# Nanobody mutations against a bacterial periplasmic protein

The target is a periplasmic protein from Enterobacterales, annotated as containing a protein prenylyltransferase domain; the sequence here may be a single domain. Its binding site is mostly helical, with aromatic, aliphatic and polar side chains.

Target sequence: MQDKSRQDDAIVAFQNFIKKYPDSTYQPNANYWLGQLNYNKGKKDDAAYYFASVVKNYPKSPKAADAMYKVGVIMQDKGDTAKAKAVYQQVINKYPGTDGAKQAQKRLNAM

Starting nanobody (VHH): QVQLVETGGGLVQPGGSLRLSCTASGFTLSDGYDNWVRQAPGKGLEWLSGIFVEDGFTYYVDSVKGRFTISRDNAKNTLYLQMNSLQPDDTAVYFCARLELSDDPDGEIREYWGQGTQVTVSS

Modelled complex:
């Protein structure tokens, strides 16, 4: 019973959540879920939109560092190496000591 | 290793109630999304309801809204579906499923399924 449509159903559920409950403290988590679900489906522009929304609207959330890191990953996947490096450096500068910053540094070191 | 096991299915008369349980083992610290899906005879999978493991927010399709209630007992890592006002067209195999985010930002979403439990609504 392997069916990727459960991720499609999850996308719908999270989209309804973010519209219906704009003041919920779970908003950063829901946007991050949408980023990751879209990324898994290869919808990189949609994924970047949702990850960037975490950073823009919830910069103090525990998810923000990882979300900004994922924006960098998407830029790198698209071949925009200069932008990816800039984003990774911003993760390190803005969110020192987080898992996202650690992964951003690893990416920079390999570039 | 997460393993999901459903219980609580059976035969019930129209208008009756059943409570399904889904117990997860092999716990993770990742953010999770639990849901119930059913498959009626000769039909495809129909997603019914989901619950965010950390937040507790719930979502239902219109056909079961008001009749079914999804919930979790986080201490027991057990997902529930309370089904009321059951009708013959609710007859199906009911599955629980779980999506998990990885703690690693480079990790993939993991998807787990139970074996299913039969619910039959018949006079």
């Amino acid at each position: 019973m392997q069916d990727k449509s459960r991720q499609d159903d999850a996308i719908v559920a999270f989209q309804n959540f973010i519209k219906k409950y704009p003041d919920s403290t779970y908003q950063p988590n829901a946007n991050y879920w949408l980023g990751q679900l879209n990324y898994n489906k290869g919808k990189k522009d949609d994924a970047a939109y949702y990850f960037a929304s975490v950073v823009k609207n919830y910069p103090k959330s525990p998810k923000a560092a990882d979300a900004m890191y994922k924006v960098g990953v998407i830029m790198q996947d698209k071949g925009d190496t200069a932008k990816a490096k800039a984003v990774y450096q911003q993760v390190i500068n803005k969110y020192p000591g987080t898992d996202g910053a650690k992964q951003a540094q690893k990416r920079l070191n390999a570039m | 290793q997460v393993q999901l096991v459903e219980t609580g299915g059976g035969l019930v008369q129209p208008g009756g109630s059943l409570r399904l349980s889904c117990t997860a083992s092999g716990f993770t610290l990742s953010d999770g999304y639990d849901n119930w899906v059913r498959q009626a005879p000769g039909k495809g999978l129909e997603w019914l309801s989901g619950i965010f493991v950390e937040d507790g927010f719930t979502y239902y399709v219109d056909s079961v809204k008001g009749r079914f209630t999804i919930s979790r007992d986080n201490a027991k890592n057990t997902l529930y579906l309370q089904m009321n006002s059951l009708q013959p067209d609710d007859t199906a195999v009911y599955f629980c499923a779980r999506l998990e985010l990885s703690d690693d930002p480079d990790g993939e979403i993991r998807e787990y399924w139970g074996q299913g439990t039969q619910v039959t609504v018949s006079s």

All structures and binding outcomes here come from computation, and none has been measured. Numbering runs sequentially along each chain and follows no antibody scheme. Each step makes one mutation in the working design, meaning the best binder so far, and is compared with it.

## Step 1: Y33K

Q: Binder Y33, in CDR1, rests against target A10, A13, F14 and W33. In what direction, if any, would Y33K move predicted binding?

A: Sharply downward. No reliable pose emerges, probably because lysine puts a charge on a nonpolar patch and lacks the ring that covers it.

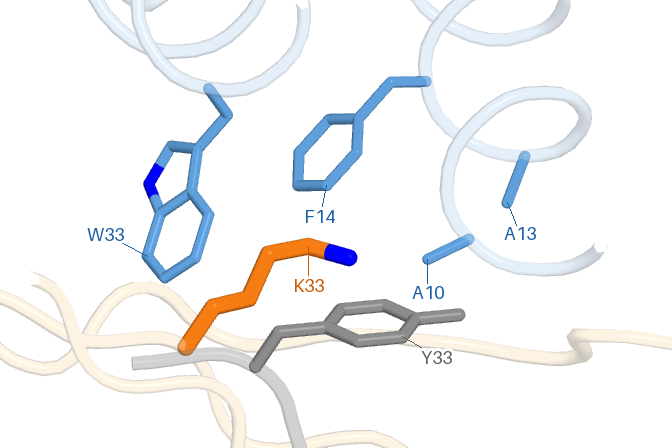
Y33K beside target A10, A13, F14 and W33, with the old side chain gray, the new one orange and target residues blue. Dashes in these pictures mark polar contacts in a single prediction; the text counts only contacts that most of the models share.

## Step 2: F52L

Q: Binder F52, in CDR2, touches target F14, F17 and Y26. True or false: F52L would outperform the working design in predicted binding.

A: False, the two roughly tie, and F52 stays. Leucine keeps target F14 and Y26 but loses F17, while binder Y33 loses target A13. A ring seems dispensable here.

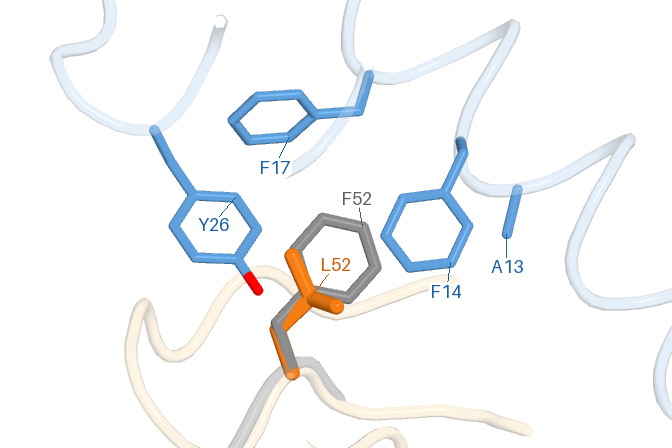
F52L with target A13, F14, F17 and Y26.

## Step 3: E100R

Q: Binder E100, in CDR3, only grazes target W33. Does E100R sacrifice binding strength?

A: Yes, predicted strength falls, and the binder's placement becomes uncertain. Reversing the charge may disturb the loop, though glutamate's faint contact explains little.

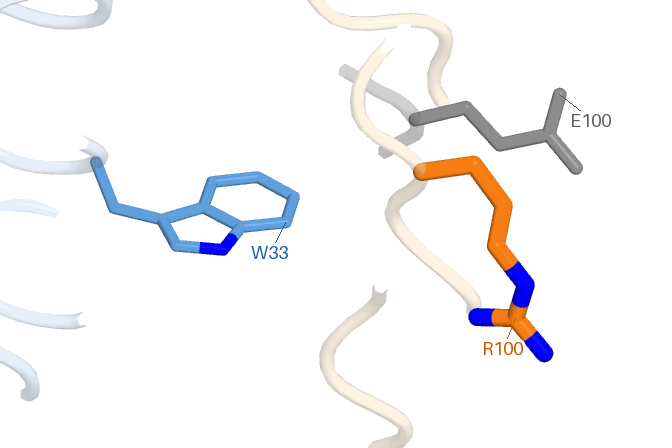
E100R beside target W33.

## Step 4: E100F

Q: E100F gives the same binder position, at the edge of target W33, an aromatic ring. Which way, if any, would predicted binding move?

A: Downward. Phenylalanine also just brushes W33, and binder Y59 gains a hydrogen bond to target N16. These contacts do not explain the loss, but both replacements remove a negative charge that may matter.

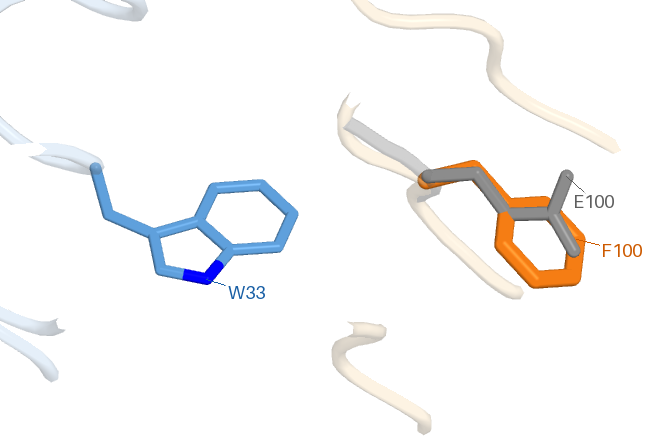
E100F beside target W33.

## Step 5: F57R

Q: Binder F57, in CDR2, lies against target F17 and Y21. True or false: F57R would be expected to bind better than the working design.

A: False, it does far worse. The complex cannot be modelled with confidence, plausibly because charged arginine is a poor substitute for a nonpolar ring among these aromatics.

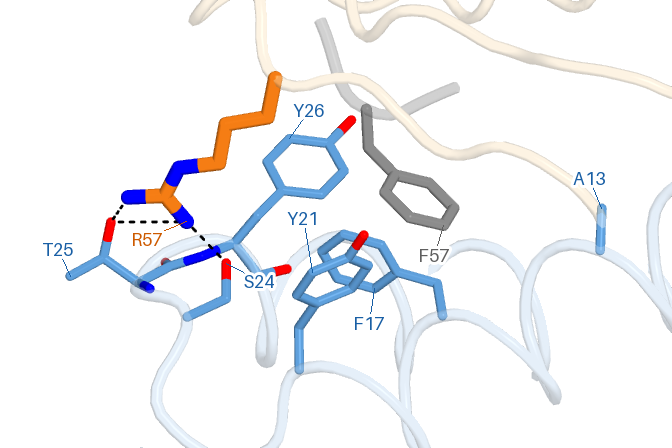
F57R with target F17, Y21 and their neighbours.

## Step 6: D106Y

Q: Binder D106, in CDR3, sits against target Y69, hydrogen-bonds to Y69 and Q103, and forms a salt bridge with target R107. Does D106Y cost binding strength?

A: Yes, the predicted cost is large, and no dependable pose remains. Tyrosine cannot supply the salt bridge and may be too bulky for this polar spot.

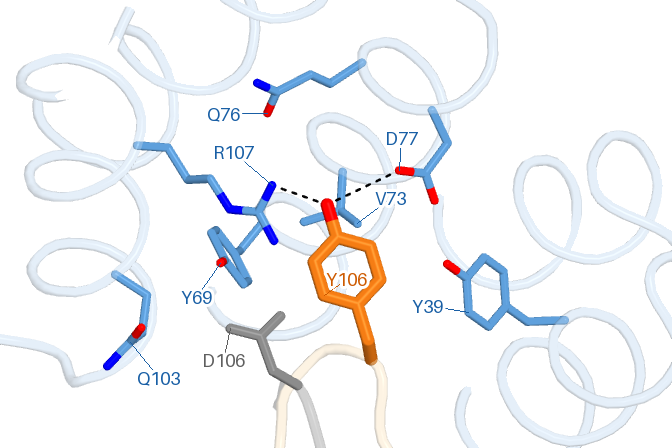
D106Y with target Y69, Q103, R107 and nearby residues.

## Step 7: F57L

Q: F57L replaces the binder ring touching target F17 and Y21 with an aliphatic side chain. In what direction, if any, would modelled binding move?

A: Steeply downward, leaving the pose unresolved. Since leucine is also nonpolar, this position apparently needs the ring's size or flatness as well.

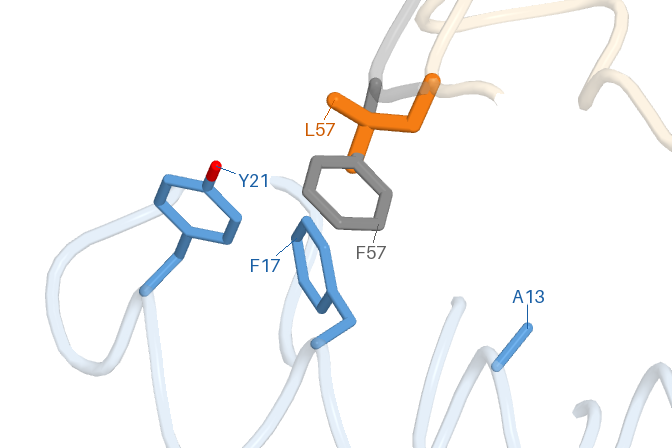
F57L with target A13, F17 and Y21.

## Step 8: I109P

Q: Binder I109, in CDR3, nestles against target W33, Q36 and L37. True or false: I109P would beat the working design in computed binding.

A: False, it underperforms and has no trustworthy pose. Proline offers less nonpolar reach and may also distort the backbone.

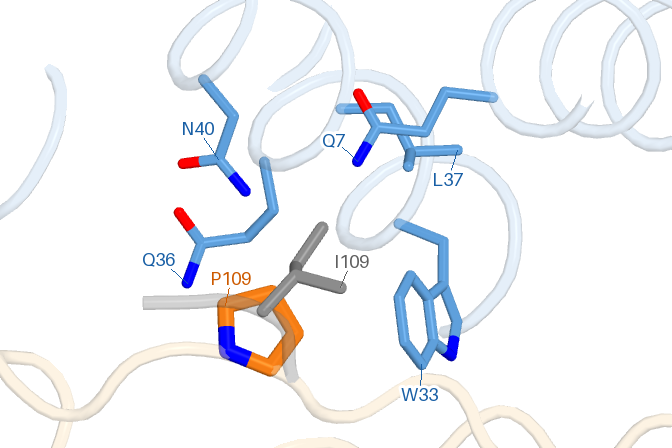
I109P with target Q7, W33, Q36, L37 and N40.

## Step 9: F52I

Q: Binder F52 meets the target's aromatic cluster of F14, F17 and Y26. Does F52I sacrifice binding strength?

A: No, predicted strength improves, and F52I enters the working design. Isoleucine keeps those partners, and binder F57 gains target N16. Because leucine only ties with phenylalanine, the benefit probably comes from isoleucine's shape, which branches closer to the backbone.

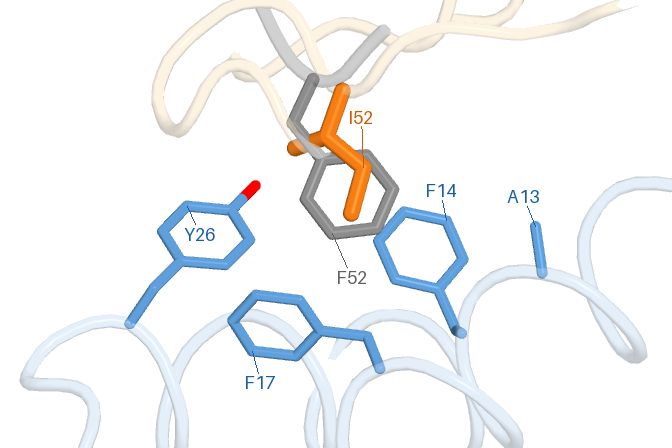
F52I with target A13, F14, F17 and Y26.

## Step 10: Y33L

Q: The ring of binder Y33 covers target A10, A13, F14 and W33. Which way, if any, would Y33L shift predicted binding?

A: Far downward, with no convincing placement of the binder. Neither lysine nor leucine stands in for tyrosine, which suggests that its broad ring matters beyond simply being uncharged.

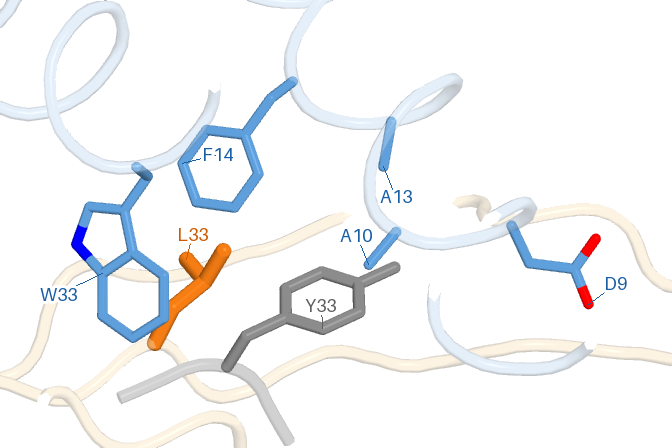
Y33L with target D9, A10, A13, F14 and W33.

## Step 11: D104G

Q: Binder D104, in CDR3, makes only glancing contact with target Q103. True or false: D104G would outperform the working design in predicted binding.

A: True, and D104G is carried forward. Glycine merely skims target Y32 and D66, but binder D103 gains a salt bridge to target K63, and binder P105 reaches target D99 and G100. In exchange, binder Y33 loses target W33, and binder D106 loses its hydrogen bond and packing with target Y69. Glycine's flexibility may let the loop settle better, and removing a charge near the acidic D66 and D99 could also help.

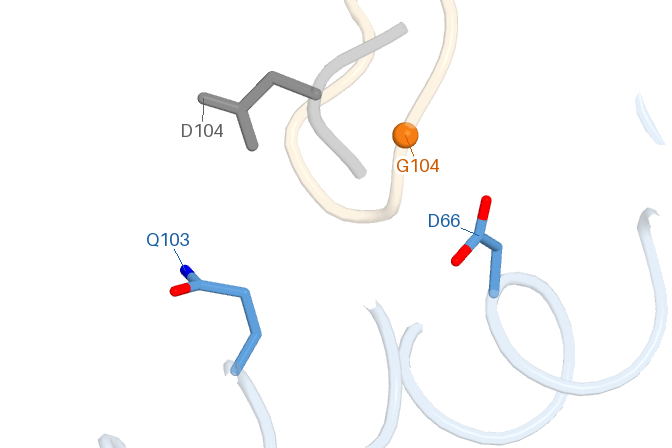
D104G with target D66 and Q103.

## Step 12: Y59I

Q: Binder Y59, in CDR2, now lies along target V12, A13 and N16. Does Y59I give up binding strength?

A: No, computed strength rises, so Y59I is kept. The partners are unchanged and do not explain the gain, though a compact aliphatic side chain may fit this stretch of helix more closely.

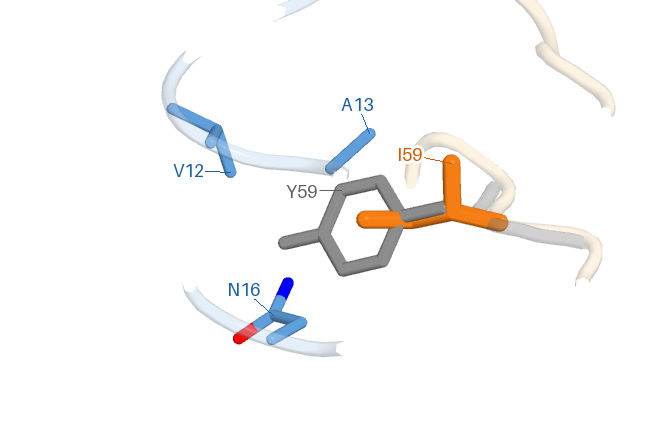
Y59I with target V12, A13 and N16.

## Step 13: D31V

Q: Binder D31, in CDR1, hydrogen-bonds to target Y26 and W33, leans on W33 and pairs with the charge of target K63. In what direction, if any, would D31V move predicted binding?

A: Downward. Valine retains only a faint touch on W33, while binder Y33 loses target F14 and binder I59 loses target V12. The likely cause is that valine's side chain can form neither hydrogen bonds nor a salt bridge.

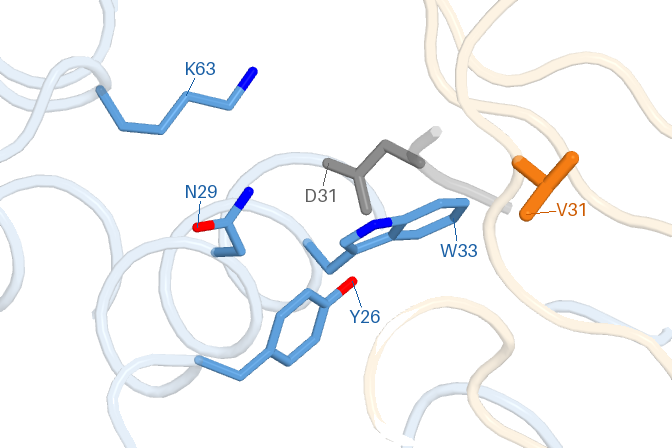
D31V with target Y26, N29, W33 and K63.

## Step 14: G104P

Q: Binder G104 lightly brushes target Y32 and D66. True or false: G104P would be expected to bind better than the working design.

A: False, it does worse. Proline contacts target D66 and D99, and binder D106 gains a backbone hydrogen bond to target K70, but binder P105 loses target D66, Y69 and G100. A rigid residue here probably pulls its neighbour out of place.

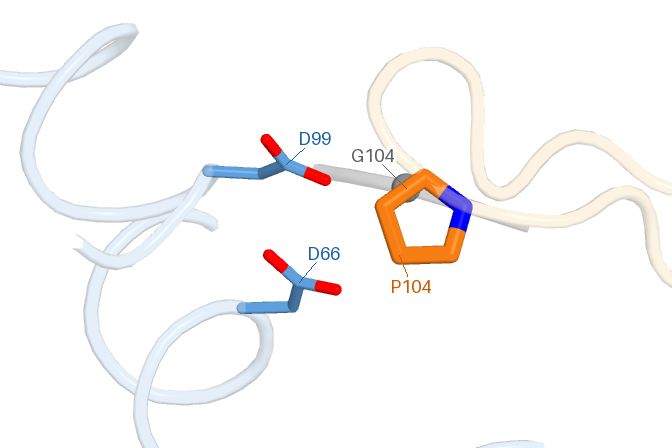
G104P with target D66 and D99.

## Step 15: I109N

Q: Binder I109 presents a nonpolar surface to target W33, Q36 and L37. Does I109N sacrifice binding strength?

A: Yes, predicted strength drops greatly. The pose shifts, leaving asparagine in marginal contact with target Q36, Y39, N40 and K70, and binder D31 loses its hold on target Y26 and W33. Together with I109P, this suggests that isoleucine is a hydrophobic anchor.

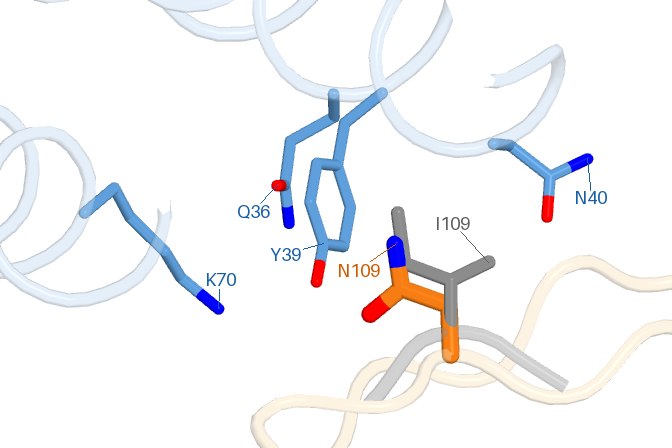
I109N with target Q36, Y39, N40 and K70, the old binder overlaid on the new pose.

## Step 16: F57I

Q: Binder F57 now touches target N16, F17 and Y21. Which way, if any, would F57I move modelled binding?

A: Downward. Isoleucine keeps F17 and Y21 but loses N16, and a new hydrogen bond from binder D55 to target S24 does not compensate. As with arginine and leucine, the missing aromatic face is the likely reason.

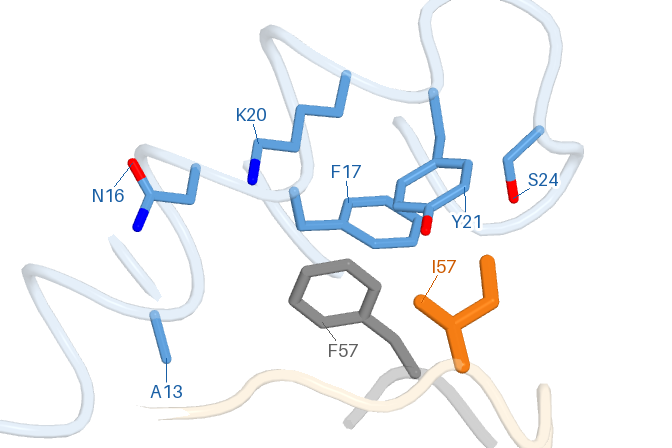
F57I with target N16, F17, Y21, S24 and nearby residues.

## Step 17: E111A

Q: Binder E111, in CDR3, lies against target R6. True or false: E111A would surpass the working design in predicted binding.

A: False, it falls far behind. Alanine makes no lasting contact with the target. Glutamate's length and negative charge probably both suit the arginine, although no salt bridge is modelled.

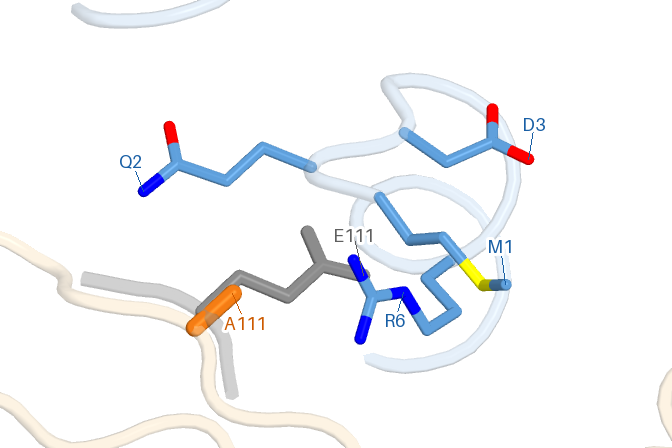
E111A with target M1, Q2, D3 and R6.

## Step 18: G32P

Q: Binder G32, in CDR1, scarcely reaches target W33. Does G32P cost binding strength?

A: No, predicted strength is about preserved; without a clear gain, G32 stays. Proline also only grazes W33, while binder Y33 regains target W33 and binder D55 hydrogen-bonds to target S24. The backbone seems to tolerate stiffening here, and the added contacts bring no evident benefit.

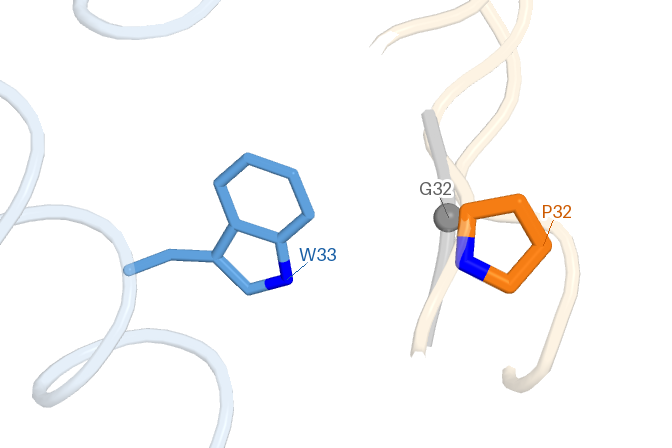
G32P beside target W33.

## The resulting design: F52I/Y59I/D104G

The best design in the series carries F52I/Y59I/D104G. Its predicted binding is far better than that of the starting nanobody, and its interface is modelled with confidence. In this model, binder D106 again hydrogen-bonds to target Y69, and the backbone of binder G107 bonds to target K70.

Final sequence: QVQLVETGGGLVQPGGSLRLSCTASGFTLSDGYDNWVRQAPGKGLEWLSGIIVEDGFTIYVDSVKGRFTISRDNAKNTLYLQMNSLQPDDTAVYFCARLELSDGPDGEIREYWGQGTQVTVSS

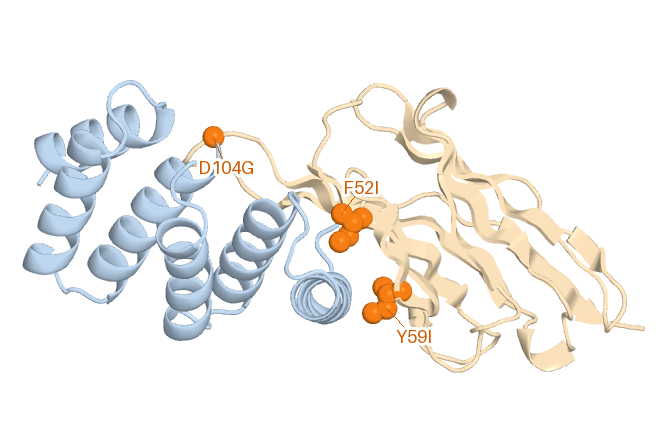
The whole final complex, with the target pale blue, the binder pale orange and the side chains that differ from the start as orange spheres.

## What this target wants from a binder

On the largely nonpolar face running from target A10 to Y26, the predictions favor a specific shape at each binder position. They prefer aromatic rings at Y33 and F57, where every charged or aliphatic replacement tried does worse. At binder positions 52 and 59 they prefer isoleucine to the starting rings, and leucine at 52 gives no such gain.

Around target W33, they favor binder D31 for hydrogen bonding and charge pairing, and binder I109 for hydrophobic packing. Binder L99 and L101 also touch this region but are untested. Acidic side chains are favored at binder D106, facing target Y69 and Q103, and at binder E111, facing target R6. Binder E100 is also preferred, for reasons the contacts leave unclear. Glycine is favored at binder position 104, apparently because it lets D103 and P105 engage the target.

The predictions argue against removing the rings at binder positions 33 and 57, giving up the acids at 31, 100, 106 and 111, placing polar asparagine at 109, or putting proline at 104 or 109.